Fitting an antibody Fv to a charged site on a transcription elongation factor

The site mixes acidic and basic side chains with a few small nonpolar ones, spread over strands, loops and the edge of a helix. A binder must compensate any charged group it shields from water, while finding hydrogen bonds and greasy surface to hold. The target is a transcription elongation factor from the TACK group of archaea, possibly just one domain of it. All structures and binding outcomes here are computed estimates, and none has been measured.

Target sequence: MGRKKRRRTFALKRVKRQSSMFRCPSCQHTSIVIDIDRKAGIARISCINCGLKRTIEVGEEEEQVDVYARFYDSFTEGT

Starting Fv: VH: QVQLQQSGSELVRPGASVKLSCKASGYTFTSHNIHWVKQRPGQGLEWIGTINPRTGDAYYDEKFKNKATLTVDTSSSTAFMQLSSLTSEDSAVYFCTRNGKVNGIVTFFAYWGQGTLVTVSA VL: QAVVTQESALTTSPGETVTLTCRSSTGAVTEGHFVNWVQEKPDHFFTGLIGDTDIRVPGVPARFSGSLIGHKAALTITGAQTEDESVYFCALSHSDRLVFGGGTKLTVL

Modelled complex:
């Protein structure tokens, strides 16, 4: 699908309003991006600076700040 | 050692309901999601749904959202699936299966119960 | 709505390298699909092998590896052994559904 009008319609439906990045506990840059897939019950956590990757199981009511807090706690505990 | 011990086989009549259990041991029950999977002879595997035992949230495939109800009892470390309004199409082996986690990465379907045979017969 | 397709059967010999594939009807398989591989041995004995594309479940032999190749997911067994004769399922997570492939029967002769 390379036609401009179809690609633009597709892109408009995929625009995300991502408002925040978080401090990476590994490299200390504000570069953590959190992508929550609520129906799969999982979040992907990635650092766009150092490449750290994690995934975490999430509840329906958890927001990015809640995910970040649990990720941070689990990362600093070393498990 | 992670174990998921499922309840014994069921012989039930059309229109009835059945509640299957999956007792977990060898880990902290609330730390990992549990899926339920259906296997009919010659039909491969179908994902029914997933429950987060920490929050109680359940997620269902559209095909099963009016057939299956997933619950947990954290005090007994047991997950349950209730199947309602049974028909011959519900005759299958049903599995519970737990996610794993390796170096902070969730893996789906890592550990499996032995399966429960449900036979729906008039 | 995705249909997940696997080879129905493959035959290999001990010591050979064999690759099983997993294709989606909706397009290329990506890391966002959380590809998982499961082994079924006789009498409904299931074990997880690979999750999130390439992560081995603890206890799985190193000869099993996962990857994305040519818009498909792949399970590679490097140096197949006779006990690897099994049915192998892949599963994809996309659009909030977990969808299994039809399974590949691997024969090791």
């Amino acid at each position: 699908m390379g036609r401009k009008k179809r690609r633009r319609t597709f892109a408009l439906k995929r625009v995300k309003r991502q408002s925040s990045m978080f401090r990476c506990p590994s490299c200390q840059h504000t570069s953590i991006v959190i992508d929550i897939d609520r129906k799969a019950g999982i979040a992907r956590i990635s650092c766009i600076n150092c490449g750290l990757k994690r995934t975490i199981e999430v509840g329906e009511e958890e927001e990015q700040v809640d995910v970040y807090a649990r990720f941070y706690d689990s990362f600093t505990e070393g498990t | 050692q992670v174990q998921l011990q499922q309840s014994g086989s069921e012989l039930v009549r059309p229109g009835a309901s059945v509640k299957l259990s999956c007792k977990a041991s060898g880990y902290t029950f609330t730390s990992h999601n549990i899926h339920w999977v259906k296997q009919r002879p010659g039909q491969g595997l179908e994902w029914i749904g997933t429950i987060n035992p920490r929050t109680g949230d359940a997620y269902y495939d559209e095909k099963f959202k009016n057939k299956a109800t997933l619950t947990v009892d954290t005090s007994s470390s047991t997950a349950f699936m209730q199947l309602s309004s049974l028909t011959s199409e519900d005759s299958a082996v049903y599995f519970c299966t737990r996610n794993g986690k390796v170096n902070g990465i969730v893996t789906f379907f890592a550990y499996w119960g032995q399966g429960t045979l449900v036979t729906v017969s008039a | 709505q995705a249909v997940v397709t696997q080879e129905s059967a493959l035959t290999t010999s001990p010591g050979e390298t064999v690759t099983l594939t997993c294709r989606s009807s909706t397009g290329a398989v990506t890391e966002g699909h959380f590809v998982n591989w499961v082994q079924e041995k006789p009498d409904h004995f299931f074990t997880g092998l690979i999750g999130d594309t390439d992560i081995r479940v603890p206890g799985v032999p190193a000869r099993f590896s996962g990857s994305l190749i040519g818009h498909k997911a792949a399970l590679t067994i490097t140096g197949a052994q006779t006990e690897d004769e099994s049915v192998y399922f892949c599963a994809l997570s996309h659009s909030d559904r977990l969808v299994f492939g039809g399974g590949t029967k691997l024969t090791v002769l």

Residues are numbered sequentially along each chain, not by an antibody scheme. At the start, heavy-chain CDR-H3 lies along the target strand from R54 to E57, CDR-H2 meets the following loop, and the light chain faces target K39, I42 and R44. Each design modifies the working design, the best one so far.

1. The variant combining heavy-chain G104→L with light-chain F34→Y and D96→I is predicted to reduce affinity greatly, and is dropped. Before the swaps, G104 hydrogen-bonds backbone to backbone with target T55, F34 rests against target I42 and R44, and D96 against target K39. The variant cannot be placed reliably. Leucine may not suit a backbone shape that glycine allows, but any of the swaps could be responsible.

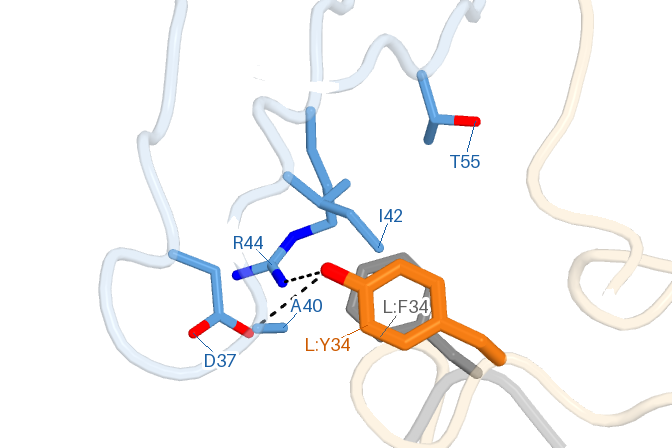
Light-chain F34→Y near target I42 and R44, with the old side chain gray, the new one orange and target residues blue. These views use one predicted model apiece and draw its polar contacts as dashes; the text counts only contacts that most of the models share.

2. After heavy-chain N33→G, R54→N and D57→K, the binder is expected to show a large loss in affinity, so the start remains the working design. N33 lay against target E57, R54 formed a salt bridge with target E62, and D57 hydrogen-bonded to the backbone of target E60. Lysine might seem a better neighbor for that glutamate, but with no dependable model of this complex, its effect cannot be separated from the other changes.

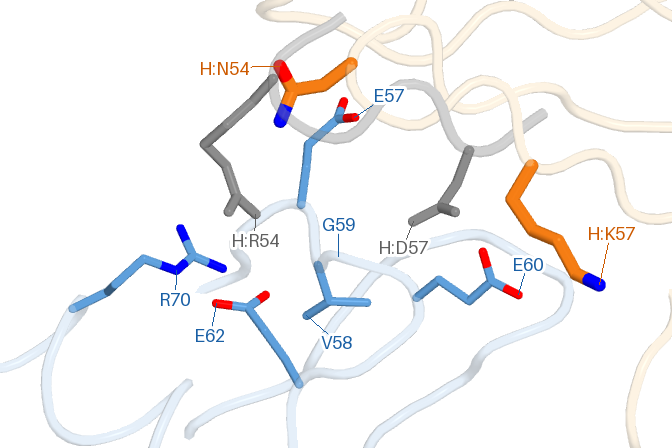
Heavy-chain R54→N and D57→K beside target E60, E62 and R70.

3. With heavy-chain N103→G and light-chain F34→Y, the binder is predicted to bind more tightly, and this becomes the working design. Y34 keeps the ring contacts with target I42 and R44, reaches A40, and adds a hydrogen bond to R44. Position 103 only grazes target R54 either way, while light-chain D96 loosens from target K39. A ring with a polar tip plausibly suits this mixed patch, though the glycine may also contribute. Since F34→Y was also in design 1, the trouble there probably involved its companions.

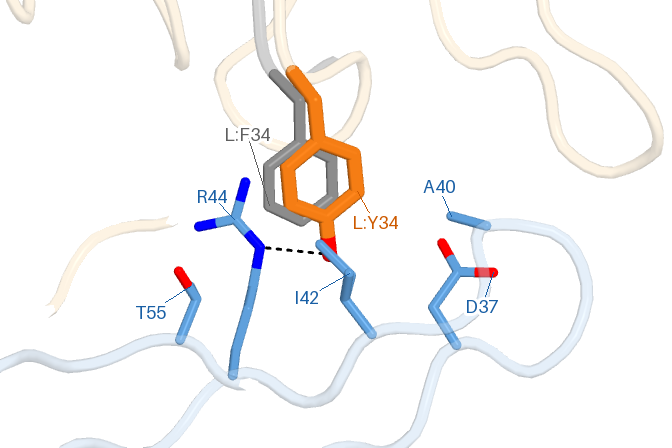
Light-chain F34→Y among target A40, I42 and R44.

4. Swap in heavy-chain V106→Y and light-chain D52→S, and the binder ends up much weaker in prediction, so neither is kept. V106 sat against target T55, I56 and E57, with a backbone hydrogen bond to T55, and D52 formed a salt bridge with target R44. No trustworthy arrangement emerges for the variant. Tyrosine may be too bulky against the strand, and serine gives up the charge pairing.

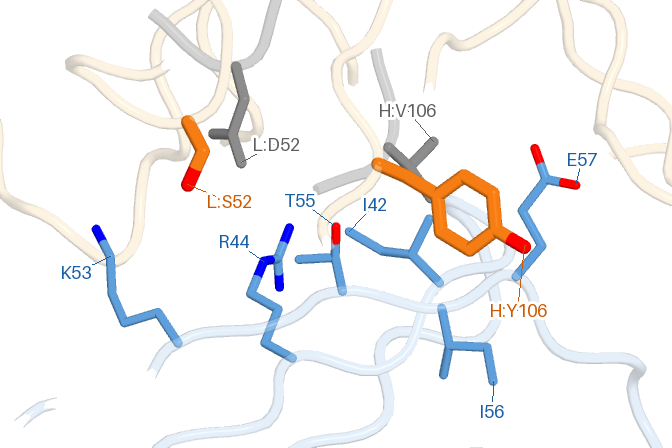
Heavy-chain V106→Y and light-chain D52→S with target R44, T55, I56 and E57.

5. The variant carrying heavy-chain G104→D and V106→I with light-chain S95→W is computed to be strongly affinity-reducing, and is discarded. G104 and V106 both bonded to target T55 through their backbones, whereas S95 only brushed target K39. The new binding geometry is uncertain. As in design 1, replacing G104 accompanies a large setback, suggesting without proving that this position needs glycine.

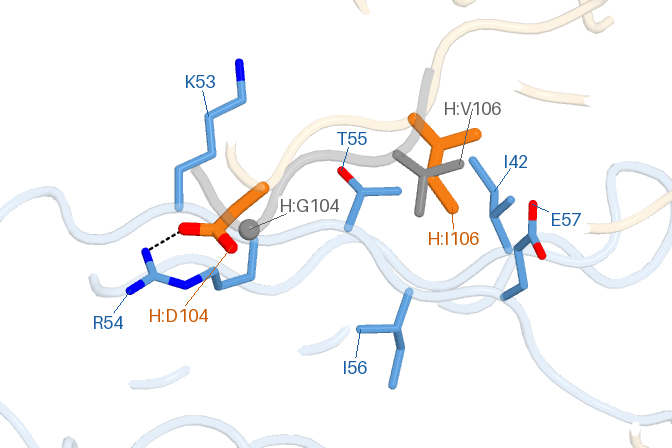
Heavy-chain G104→D and V106→I along the target strand from K53 to E57.

6. After heavy-chain V106→I and light-chain D96→N, the model shows a loss in affinity, and the working design stands. I106 retains the valine's contacts and also reaches target I42. N96 settles against target K39, which the aspartate only skimmed. These added contacts do not explain the loss, although removing a negative charge near a lysine may carry a cost.

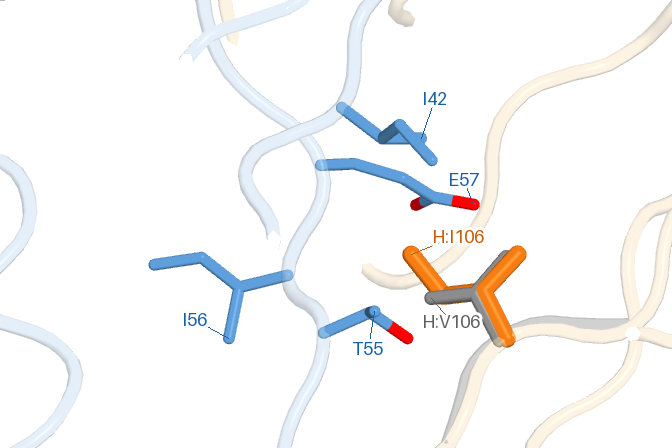
Heavy-chain V106→I near target I42, T55, I56 and E57, with the old binder laid onto the new pose.

7. With heavy-chain I105→L and light-chain G32→I, the binder appears in the model to bind less tightly, and both swaps are set aside. Leucine leans on target R54 as isoleucine did, and position 32 remains at the fringe of target R44. The contacts offer no explanation. Isoleucine's branching near the backbone, or glycine's flexibility, may help shape these loops.

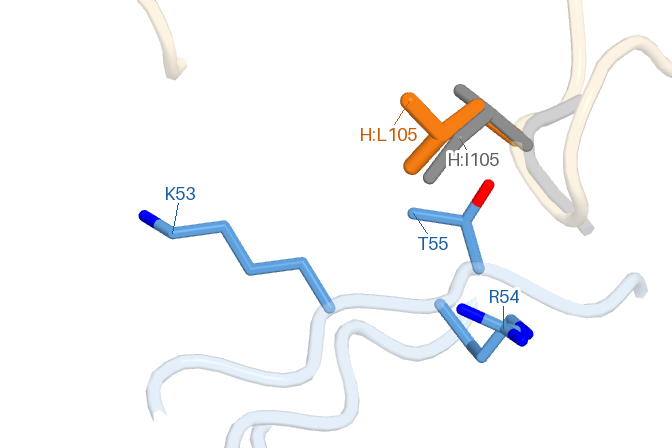
Heavy-chain I105→L beside target K53, R54 and T55.

8. Swap in heavy-chain I105→V and light-chain Y34→F, and the result is a far weaker predicted binder, which is not carried forward. The shorter valine gives up close contact with target R54, and phenylalanine loses the hydrogen bond to target R44 and the contact with A40. New contacts elsewhere, including a hydrogen bond from light-chain S93 to target D37, do not compensate. This fits a useful role for the Y34 hydroxyl, though the valine may share the blame.

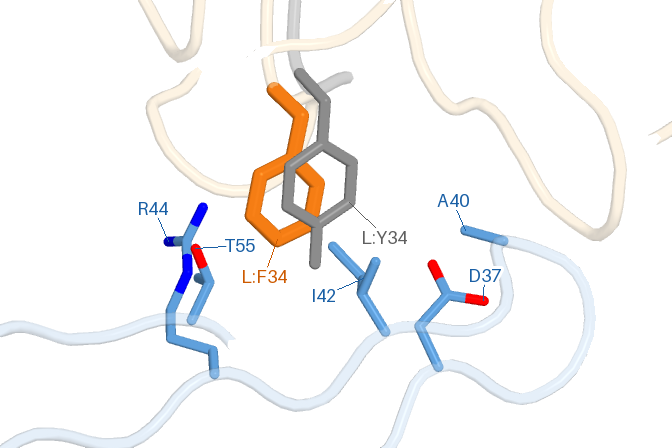
Light-chain Y34→F facing target A40, I42 and R44.

9. The variant with heavy-chain F29→L and P53→T plus light-chain S93→N is predicted to enhance affinity, and becomes the working design. N93 nestles against target A40, which serine hardly reached. Neither heavy-chain position has a lasting target contact, so any effect there is presumably indirect. The gain comes despite losing hydrogen bonds from heavy-chain R54 to the target E57 backbone and from light-chain E31 to target R44. The salt bridge between light-chain D52 and R44 also goes, so it seems dispensable here.

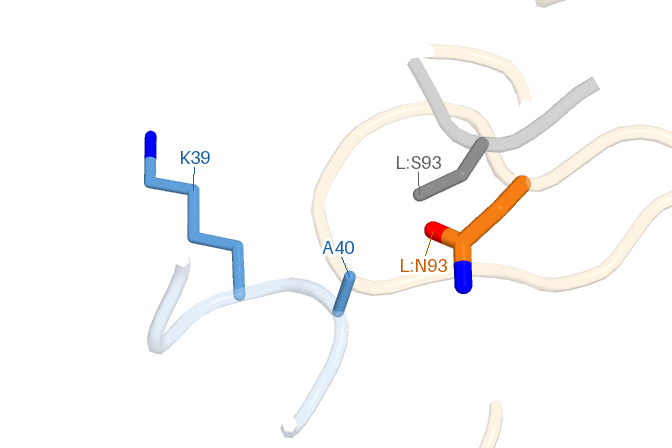
Light-chain S93→N next to target K39 and A40.

10. After light-chain H94→I and L98→W, the binder is expected to gain affinity, and both swaps join the working design. Neither CDR-L3 position holds a steady target contact, before or after. Elsewhere, heavy-chain Y59 gains a hydrogen bond to the target E60 backbone, and light-chain Y34 comes to rest against target D37. The new hydrophobic side chains may brace the loops or adjust how the two chains meet.

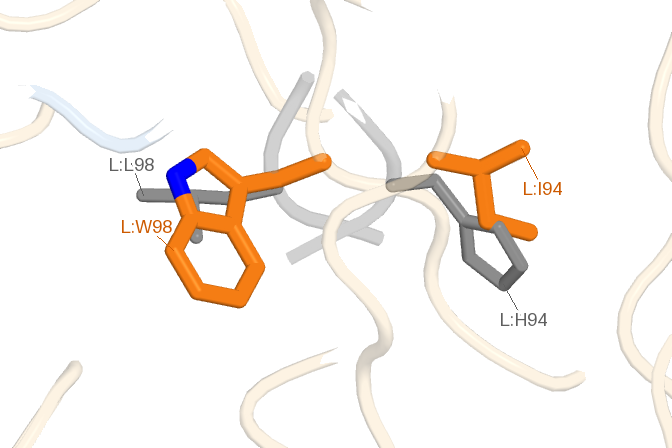
Light-chain H94→I and L98→W, with no target residue close enough to be drawn.

11. With heavy-chain V106→I and light-chain W98→L, the binder is modelled as binding much less tightly, so V106 and W98 stay. I106 makes the same contacts as valine with target I42, T55, I56 and E57. Position 98 remains away from the target, yet light-chain Y34 loses its contact with target D37. That fits a supporting role for tryptophan, but V106→I also appears in the setbacks of designs 5 and 6.

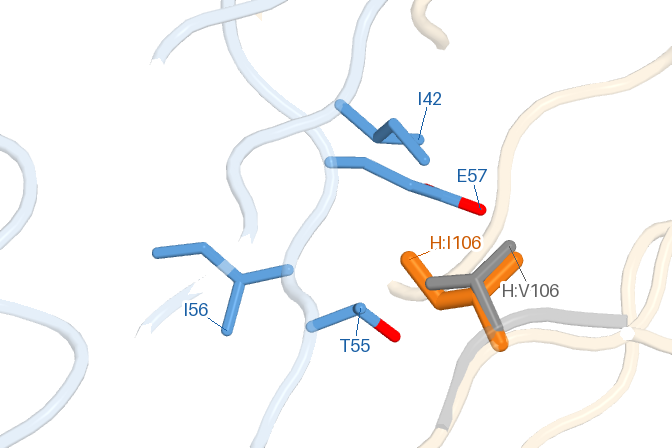
Heavy-chain V106→I against target I42, T55, I56 and E57.

12. Swap in heavy-chain N52→D and N99→Y with light-chain S95→Y, and the binder comes out far weaker by computation, leaving the working design unchanged. N52 loses its hydrogen bond to the target V58 backbone, and the aspartate puts negative charge near target E62. Y99 trades a hydrogen bond to target E57 for one to the A40 backbone, while lying against I42 and E57. Position 95 stays marginal. Heavy-chain H32 picks up target E57, but heavy-chain D57 and Y59 both release the target E60 backbone. Repulsion and a disrupted polar network are plausible causes.

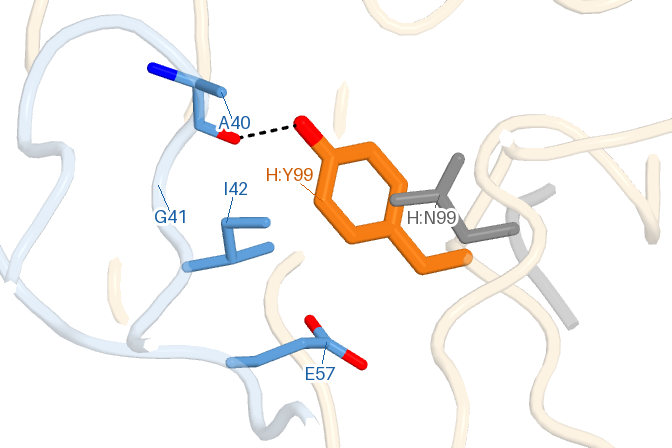
Heavy-chain N99→Y among target A40, G41, I42 and E57.

13. The heavy-chain Y59→K, N99→H and F108→Y variant is predicted to be sharply affinity-reducing, and is rejected. Y59 held the backbone of target E60, N99 hydrogen-bonded to target E57, and F108 covered target I42. The variant has no well-defined placement. As in design 2, a lysine introduced near the acidic loop is not enough to offset the accompanying changes, if it helps at all.

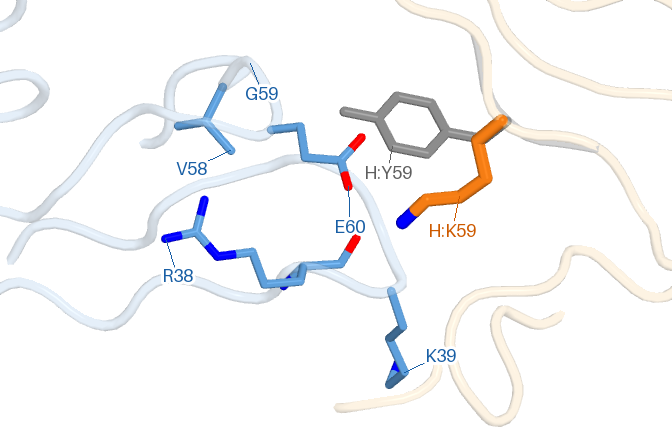
Heavy-chain Y59→K near target V58, G59 and E60, with the variant laid onto the earlier design's pose.

14. After heavy-chain R54→N and T55→L, the binder shows a steep computed loss in affinity, and neither swap is retained. Asparagine forfeits the salt bridge to target E62 and draws back from target R70. Leucine now presses against E62, where threonine only grazed target G59, and heavy-chain K101 loses its hydrogen bond to the target T55 backbone. Giving a carboxylate a greasy neighbor in place of its charge partner probably costs more than is saved by easing repulsion with R70.

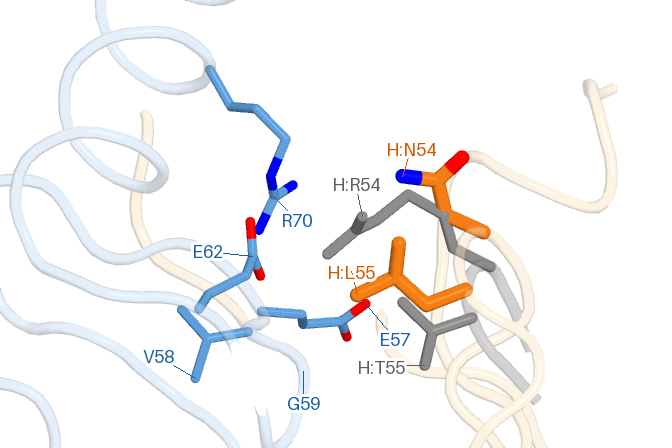
Heavy-chain R54→N and T55→L near target G59, E62 and R70.

15. With heavy-chain F108→V and light-chain N93→D, the binder is expected to bind far less tightly, and the working design holds. F108 covered target I42, while N93 lay against target K39 and A40 and hydrogen-bonded to K39. The variant's position on the target is unresolved. Valine may be too short to cover I42, and aspartate, though complementary to lysine, may be unwelcome near target D37.

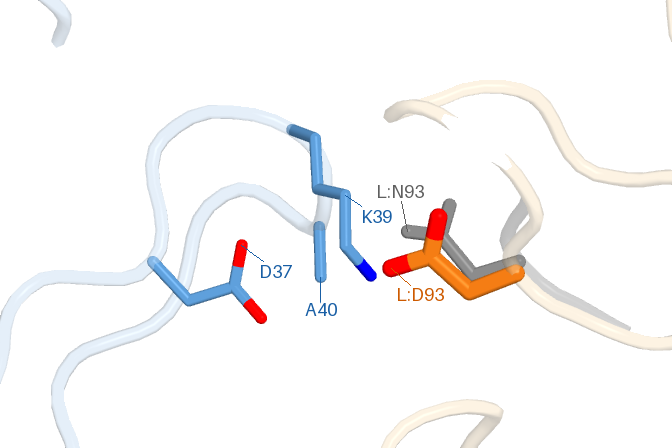
Light-chain N93→D near target D37, K39 and A40, with the variant laid onto the earlier design's pose.

16. Swap in heavy-chain S31→E and Y59→P with light-chain Y34→E, and the prediction is a much weaker binder, so all are dropped. S31 sat at the edge of target E57, Y59 held target E60, and Y34 hydrogen-bonded to target D37 and R44 while covering A40 and I42. No reliable complex results. The swaps remove both rings and could put acids beside target E57 and D37, all plausible penalties.

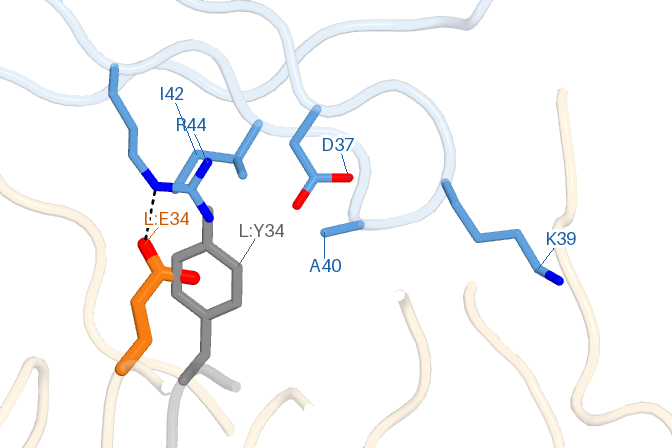
Light-chain Y34→E among target D37, A40, I42 and R44.

The best overall is design 10, carrying heavy-chain F29→L, P53→T and N103→G with light-chain F34→Y, S93→N, H94→I and L98→W. It is predicted to bind far better than the start, and its interface is modelled with confidence.

Final Fv: VH: QVQLQQSGSELVRPGASVKLSCKASGYTLTSHNIHWVKQRPGQGLEWIGTINTRTGDAYYDEKFKNKATLTVDTSSSTAFMQLSSLTSEDSAVYFCTRNGKVGGIVTFFAYWGQGTLVTVSA VL: QAVVTQESALTTSPGETVTLTCRSSTGAVTEGHYVNWVQEKPDHFFTGLIGDTDIRVPGVPARFSGSLIGHKAALTITGAQTEDESVYFCALNISDRWVFGGGTKLTVL

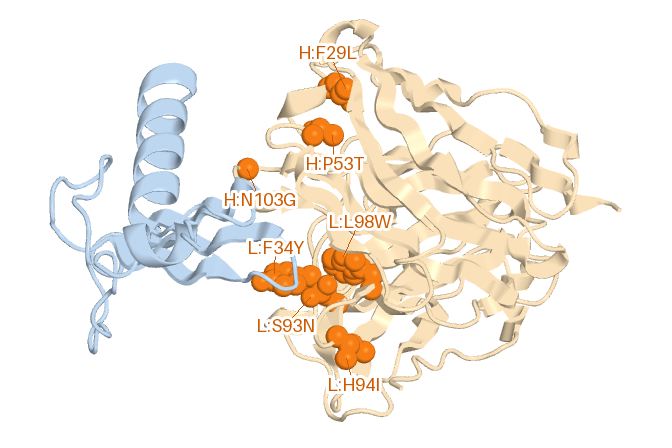
The whole final complex, with the target pale blue, the binder pale orange and side chains that differ from the start as orange spheres.

Because the swaps came in groups, the preferences at single positions remain inferences. Along the target strand around T55, the predictions favor backbone hydrogen bonding from heavy-chain G104 and V106, with I105 against target K53 and R54 and heavy-chain F108 over target I42. The acidic stretch from target E57 to E62 suits neutral polar partners at heavy-chain N33, N52, Y59 and N99, a backbone hydrogen bond from heavy-chain D57, and a positive charge at heavy-chain R54. The mixed patch from target D37 to R44 favors a hydroxyl-bearing ring at light-chain Y34 and an amide at N93, with I94 and W98 possibly supporting them from behind.

The predictions argue against replacing heavy-chain G104, enlarging V106, shrinking I105 or F108, adding acids near the target's carboxylates, and leaving target E62 without its charge partner.